# Designing a minibinder against Rhodanobacter chorismate lyase

A positively charged arginine sits on a loop at this site on chorismate lyase from Rhodanobacter, close to strands bearing leucines and a valine. Facing it is a helical minibinder of 85 residues. Every structure and outcome here comes from computation, with predicted interface quality standing in for measured affinity.

Target sequence: MFTPWWRQRRACCPQASGTAPCRRWLRIAPASLVAALPALDSVLYMPLAARGPELSALPRGLLAETPQLAPLLRVRWLMAVSVIAVDGPHEWIDGLDRTGQPCVRLHLLPDTDYLGWDRLLAGGEPAAAMPRTPHLQAVDAYPLRFHRRRLAGLDVLRGELAAGLSPLGRQLAGRIAYVHTGQRDRQFR

Starting binder: MKKITTEDVKNFLSDKMDYLESIFNESKEDLEEAIENAFDEFDEMDDEFRSNNGDSEEAKEVLRAISEAKYEFLQFALEVLAKKQ

Backbone model:
């Protein structure tokens, strides 16, 4: 077994047999997602490329402090994935907009708060499995901590680059970023 | 009614920033209310524009301008509230 951090991790997919992925589909409101994100601590955030211009209005009363976080406000569905690969277990959450198009990925890191991760998923309502596997085209990958602040009755989602990732967390984040973007270490503002 | 242009969006942003500065010495509650109202107006502008326009490149440019103006105003509002405290 390759890393001790994954040995305590079973909430997303209680029992995987062999190497087949385990998927859970959840419905979630944007406000609920935004409220749950700060409890994750450090997590790898990947906004996904949109096919064509964004024409959907964002929910009122919720703001993203930077454009890179705006895709999180469009999420209406989650697909939680757990898979055991050659290099150990991997867990991520794909966020899908109201049309079913993937718009974000959150990838679990050793530095992620696993209770916060489980609470985020518990806040979703179980939904019917969709037979399609989304095609991922990440724009960037950011190891972030999320913060929520109140601004005059508005909820503002803020992200900051996660400082002090463990060596294993940095290695995993870098590997995932390379595979999914071909780009590294974009400046987060 | 005239079609909203990117220049109209920039002028709207400038007007909201100027107003917020003009009431800086009012209570923090008054500043917060003004900020909330400004974002409601940005969202109304976005909704109205989408309702009245298609998906031409010109329309996309205006929607992008509205989004950029909201981000700029948010940064300004955060700075104003930080100075108030």
């Amino acid at each position: 077994m390759f890393t001790p951090w994954w040995r305590q991790r079973r909430a997303c997919c209680p029992q995987a047999s062999g190497t087949a992925p385990c998927r859970r589909w959840l419905r979630i409101a944007p406000a609920s997602l935004v409220a749950a994100l700060p409890a994750l601590d450090s997590v790898l955030y990947m906004p996904l490329a949109a096919r064509g211009p964004e024409l959907s209005a964002l929910p009122r009363g919720l703001l993203a402090e930077t454009p890179q976080l705006a895709p999180l406000l469009r999420v209406r569905w989650l697909m939680a994935v757990s898979v055991i690969a050659v290099d150990g277990p991997h867990e991520w959450i794909d966020g899908l907009d109201r049309t079913g198009q993937p718009c974000v990925r959150l990838h679990l890191l050793p530095d992620t708060d696993y209770l916060g991760w489980d609470r985020l998923l518990a806040g979703g309502e179980p939904a019917a499995a969709m037979p399609r596997t989304p095609h991922l085209q990440a724009v960037d990958a950011y190891p972030l901590r999320f913060h929520r602040r109140r601004l005059a009755g508005l909820d503002v989602l803020r992200g900051e680059l996660a400082a002090g990732l463990s060596p294993l967390g940095r290695q995993l984040a870098g590997r995932i970023a390379y595979v999914h973007t071909g780009q590294r270490d974009r400046q987060f503002r | 009614m005239k079609k909203i242009t990117t220049e109209d969006v920039k002028n709207f942003l400038s007007d909201k920033m100027d107003y917020l500065e003009s009431i800086f010495n009012e209570s923090k509650e008054d500043l917060e209310e003004a900020i909330e109202n400004a974002f409601d107006e940005f969202d109304e502008m976005d909704d109205e524009f989408r309702s009245n326009n298609g998906d031409s490149e010109e329309a996309k440019e205006v929607l992008r301008a509205i989004s950029e103006a909201k981000y700029e105003f948010l940064q300004f509002a955060l700075e104003v509230l930080a100075k108030k405290q």

In the starting model, the binder's second helix reaches the target's R60 and the stretch from L151 to L154, while its third helix lies along target residues L63 to P67. Each variant is compared with the parent sequence, the best design up to that point.

## Y71→F

What happens when Y71, on the binder's third helix, becomes phenylalanine?

Prediction: The modelled interaction gets much weaker. The tyrosine rests against the target's A64, T66 and P67, whereas the variant has no reliable placement. Only a hydroxyl is removed, and it makes no evident hydrogen bond to the target, so the contacts leave this result unexplained.

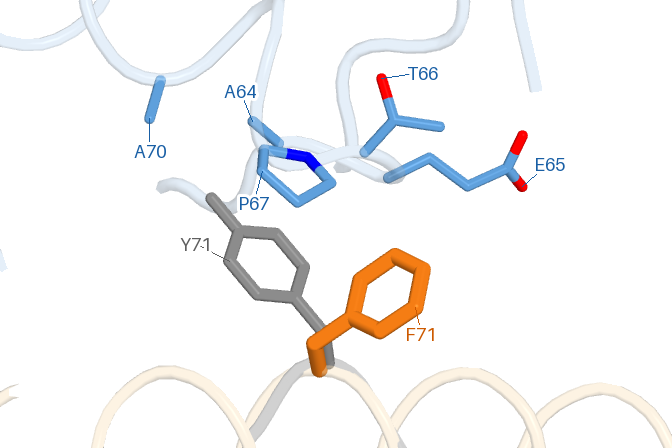
Y71→F overlaid on the parent's pose near target A64, E65, T66, P67 and A70, with the old side chain gray, the new one orange and target residues blue. Here and below, any dashes link polar atoms that lie close in one sampled model; the text goes by what most predictions agree on, which may be fewer bonds.

## F39→V

Can valine stand in for F39 on the binder's second helix?

Prediction: The modelled interaction becomes far weaker, and the binder's position is uncertain. The phenylalanine touches the target's strand leucines L63 and L154. Valine is also hydrophobic, but is probably too short to span them.

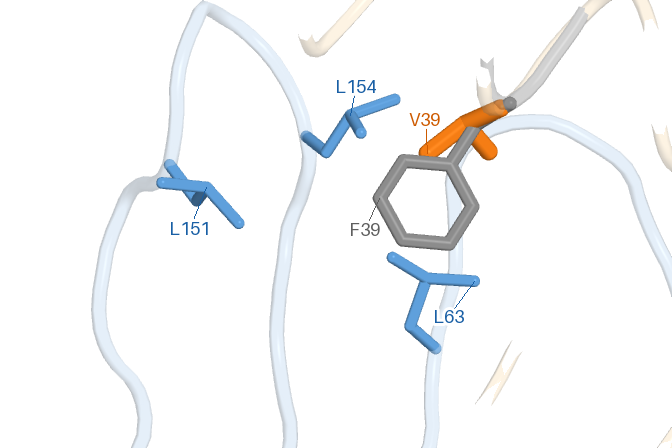
F39→V overlaid on the parent's pose, with target L63, L151 and L154.

## K60→Q and A82→D

How does the binder respond to replacing K60 with glutamine and A82 with aspartate, both on its third helix?

Prediction: A much weaker interaction is modelled, with no dependable arrangement of the chains. Binder K60 lies against the target's loop residue P53, while A82 has no lasting contact. The replacements remove a positive charge and add a negative one, but their effects cannot be separated.

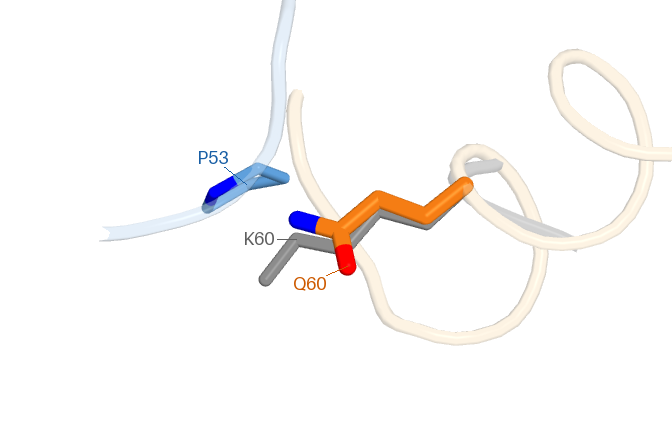
K60→Q overlaid on the parent's pose beside target P53.

## D47→E and K70→T

What follows from D47→E on the binder's second helix together with K70→T on its third?

Prediction: The modelled interaction weakens sharply, leaving no credible docking. Binder D47 forms a salt bridge with target R60, and K70 grazes target L63. Glutamate keeps the charge but may carry it too far out. Threonine, being branched near the backbone, may also suit the helix less well.

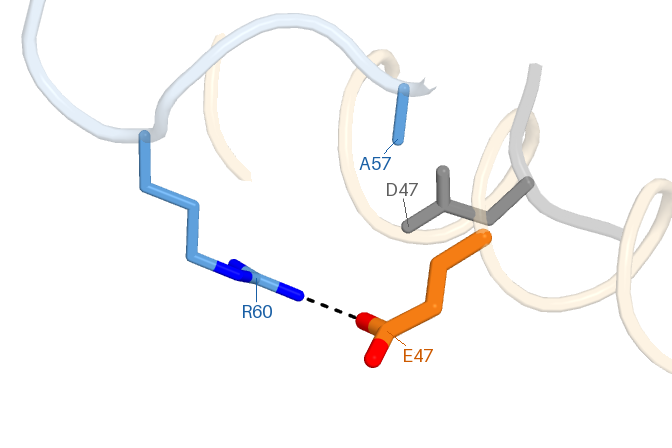
D47→E with target A57 and R60.

## R50→L and Q75→H

What if the binder takes leucine for R50 on its second helix and histidine for Q75 on its third?

Prediction: The modelled interaction gets weaker, and the variant cannot be placed with confidence. R50 rests on target L55 and hydrogen-bonds to its backbone, while Q75 bonds to the backbone of target E65. Leucine's side chain cannot make such bonds and histidine offers a different geometry, so either replacement could cost an anchor.

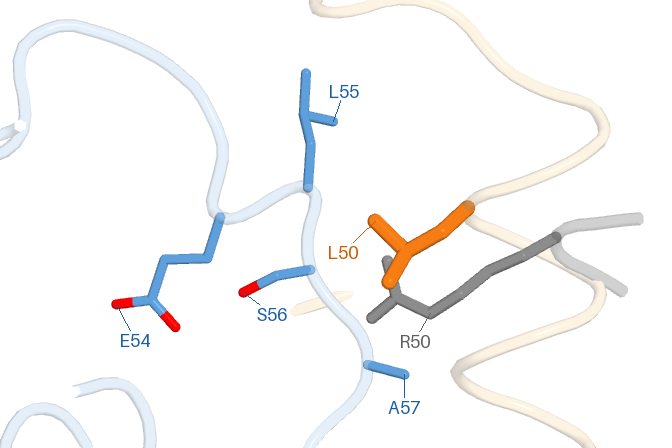
R50→L beside target E54, L55, S56 and A57.

## D47→E and K60→Q

How do the binder replacements D47→E and K60→Q behave as a pair?

Prediction: Together they give a weaker modelled interaction and an unresolved pose. They alter the side chains that meet the target's R60 and P53, respectively. Both have appeared in other weakened variants, but never alone, so neither can be singled out.

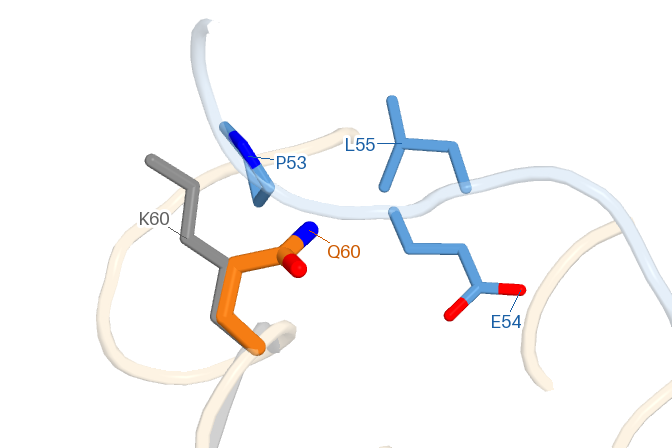
K60→Q overlaid on the parent's pose near target P53, E54 and L55.

## D46→M

What does methionine do in place of D46 on the binder's second helix?

Prediction: It makes the modelled interaction weaker, with no trustworthy placement. The aspartate only brushes the target's loop residue A57, which does little to explain the loss. One possibility is that its negative charge helps position nearby binder R50.

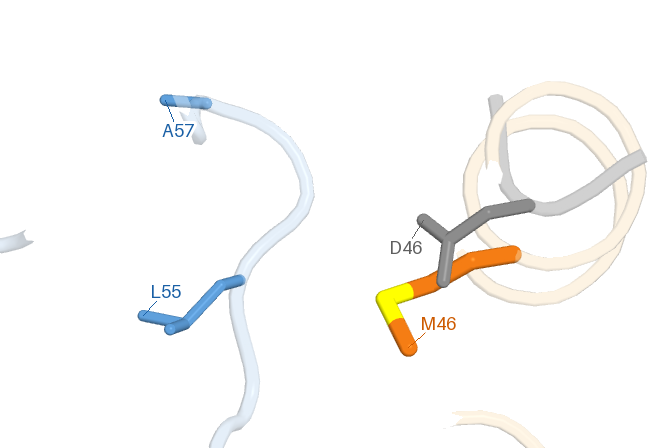
D46→M with target L55 and A57.

## R50→K and L78→V

Does the binder tolerate R50→K combined with L78→V on its third helix?

Prediction: The modelled interaction is much weaker, and its geometry is left in doubt. Lysine stays positive but lacks the broad hydrogen-bonding group that arginine presents to the backbone of target L55. Valine shortens a side chain that reaches the target's R149 and L151. Either chemically conservative replacement could spoil the fit.

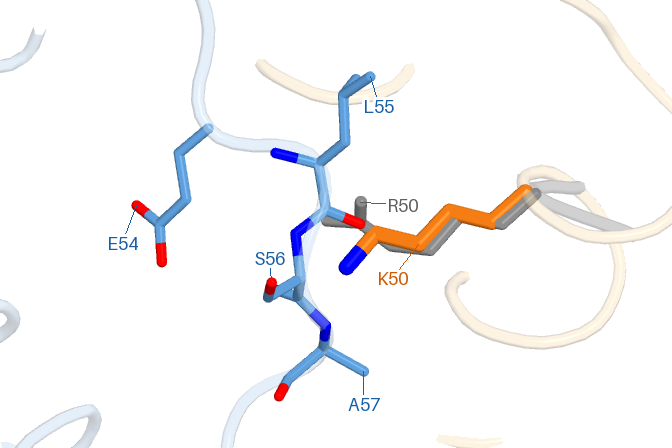
R50→K overlaid on the parent's pose near target E54, L55, S56 and A57.

## E32→T and K60→V

What comes of placing threonine at E32, on the binder's second helix, and valine at its K60?

Prediction: A weaker modelled interaction results, without a settled pose. E32 leans on the target's A152 and K60 on its P53. Both new residues are beta-branched, which tends to disfavor helices, though the cause could lie with either.

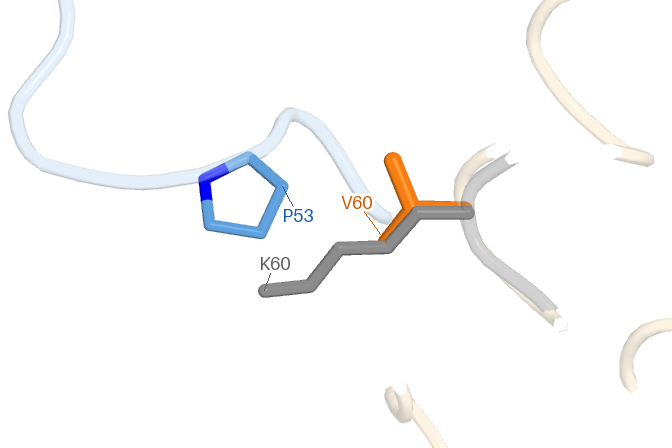
K60→V overlaid on the parent's pose next to target P53.

## L81→M

What happens when L81, near the end of the binder's third helix, becomes methionine?

Prediction: The modelled interaction gets much stronger. Methionine rests on target L151 just as leucine does, and farther away binder R50 gains a hydrogen bond to the backbone of target E54. The flexible, unbranched side chain may fit L151 better and let the binder settle slightly differently. This variant becomes the parent sequence.

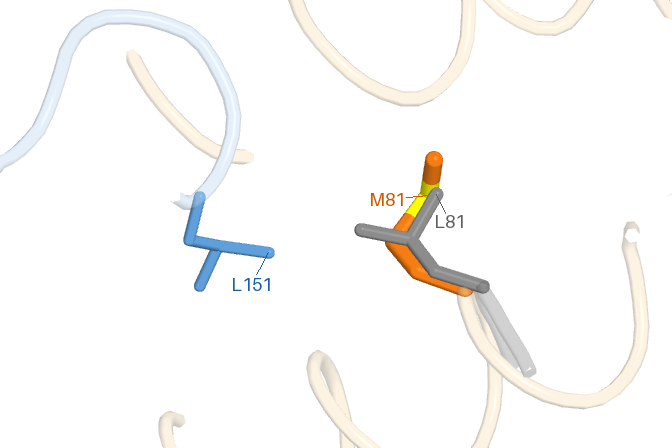
L81→M beside target L151.

## L78→H

With M81 in place, can histidine replace the binder's L78?

Prediction: The modelled interaction turns far weaker, and no convincing pose remains. In the current parent sequence, L78 sits against the target's E65 and L151. A flat, polar ring is probably a poor substitute for leucine's shape and hydrophobic surface here.

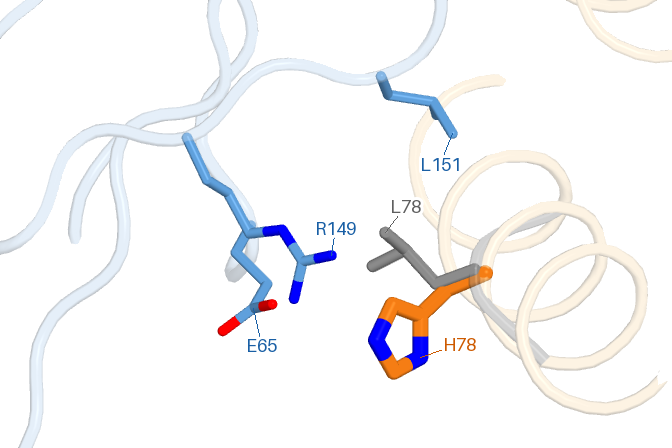
L78→H overlaid on the parent's pose with target E65, R149 and L151.

## S67→L and Y71→F

What does Y71→F do when joined by S67→L, one turn away on the binder's third helix?

Prediction: The modelled interaction gets stronger. In the parent sequence, Y71 touches the target's T66 and P67; F71 covers these plus A64 and E65. Binder S67 has no lasting contact, while leucine lightly touches target L58 and R74. Binder R50 loses its bond to target E54.

Y71→F alone was strongly unfavorable in the starting design, so its effect appears to depend on context, perhaps the neighboring leucine or M81. Both replacements carry forward, with the credit undivided.

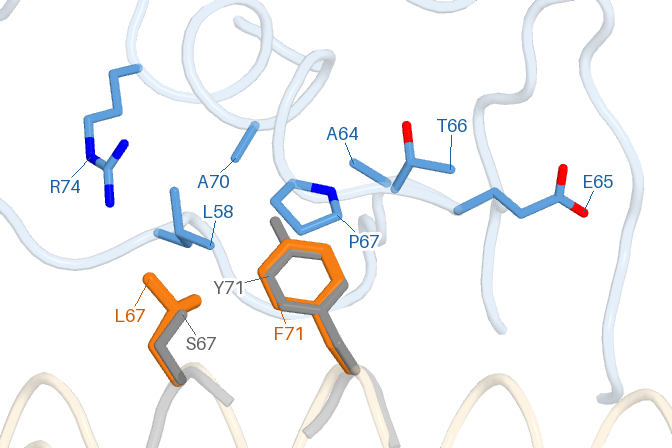
Y71→F and S67→L with target L58, A64, E65, T66, P67, A70 and R74.

## D46→S and L78→P

How does the binder fare with serine for D46 and proline for L78?

Prediction: Its modelled interaction becomes much weaker, with no reliable docking. D46 merely skims target A57, while L78 meets target E65 and L151. Proline gives up leucine's reach and disrupts helical hydrogen bonding, making it the likelier cause, although serine may contribute.

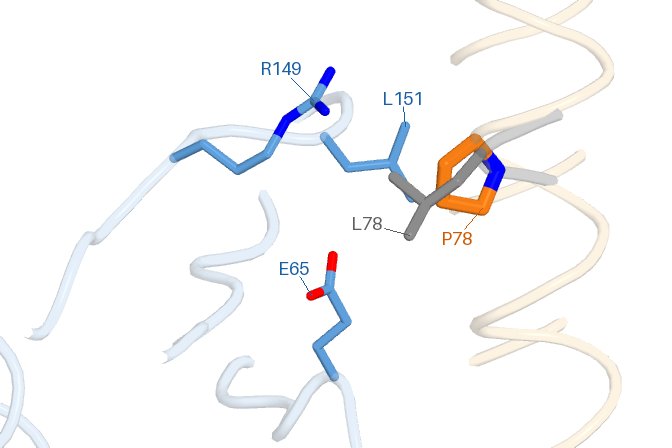
L78→P overlaid on the parent's pose near target E65, R149 and L151.

## F39→N and E44→Y

What is the effect of F39→N and E44→Y, both on the binder's second helix?

Prediction: The modelled interaction is far weaker. Asparagine still touches target L154 but loses phenylalanine's contact with target L63. E44, by now only grazing target R60, gives way to a tyrosine with no persistent contact. Binder R50 gains contacts with target L55 and S56, including a backbone hydrogen bond to S56, but these do not compensate. As with valine, a smaller residue at binder position 39 probably covers the leucines poorly.

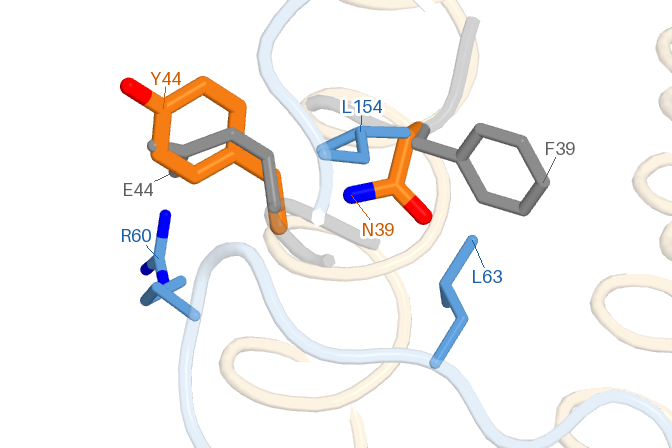
F39→N and E44→Y with target R60, L63 and L154.

## Y19→L and E44→D

What if Y19 on the binder's first helix becomes leucine while its E44 becomes aspartate?

Prediction: A stronger modelled interaction emerges. Where E44 only brushes target R60, D44 forms a salt bridge, suggesting that the shorter acid is better placed in this parent sequence. Neither residue at binder position 19 keeps contact with the target, but an effect through the fold cannot be excluded. Both replacements are kept.

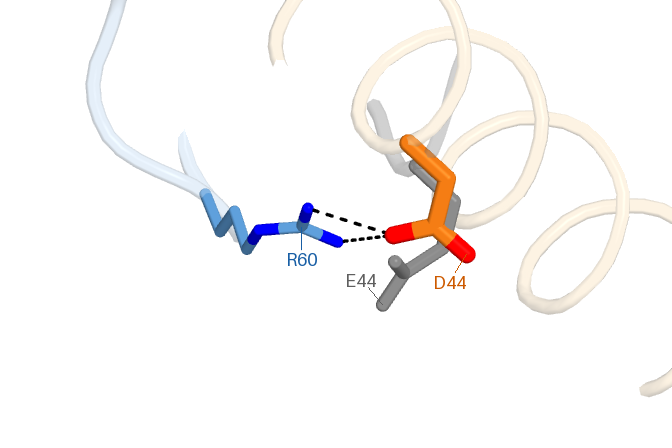
E44→D beside target R60.

## K60→A and L63→I

What do K60→A and L63→I, both on the binder's third helix, do together?

Prediction: The modelled interaction stays about the same. Lysine's contact with target P53 gives way to alanine's with target L55. Isoleucine also rests on L55, which the binder's L63 only grazes. These contacts may offset the lost one, so lysine is not indispensable here. The parent sequence is retained.

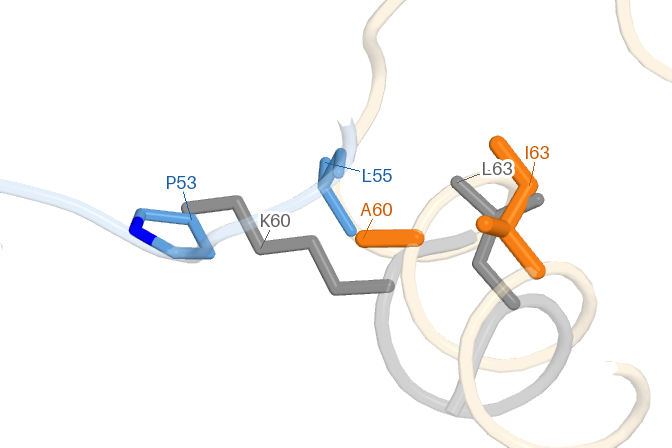
K60→A and L63→I with target P53 and L55.

## The resulting design

The best design carries Y19→L, E44→D, S67→L, Y71→F and L81→M. Its interface is confidently predicted, and its modelled interaction is much stronger than that of the starting binder.

Final binder: MKKITTEDVKNFLSDKMDLLESIFNESKEDLEEAIENAFDEFDDMDDEFRSNNGDSEEAKEVLRAILEAKFEFLQFALEVMAKKQ

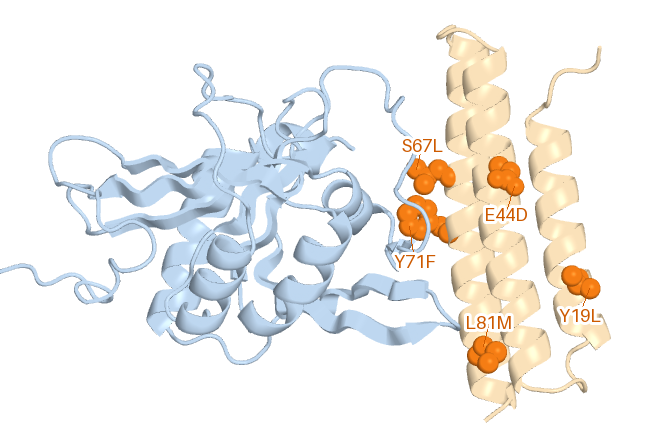
The final complex, with the target pale blue, the binder pale orange and side chains that differ from the start as orange spheres.

## What this target wants from a binder

The predictions favor hydrophobic cover for the target's strands: a large ring at binder position 39 against L63 and L154, with leucine at 78 and methionine at 81 against L151. Binder I35 and L74 extend this surface, though neither was varied. Over target A64 to P67, the models favor binder F71 accompanied by L67 and M81.

Around target R60, they favor short acids, binder D44 and D47, beside D43. The best model also keeps backbone hydrogen bonds from binder R50, E36 and Q75 to target L55, G153 and E65, respectively. Several of these preferences rest on paired replacements or retained contacts and remain tentative.

The predictions argue against a small side chain at binder position 39, histidine or proline at 78, methionine at 46, and Y71→F alone in the starting design. Even a replacement that preserves charge or hydrophobicity needs checking for length, shape and neighbors.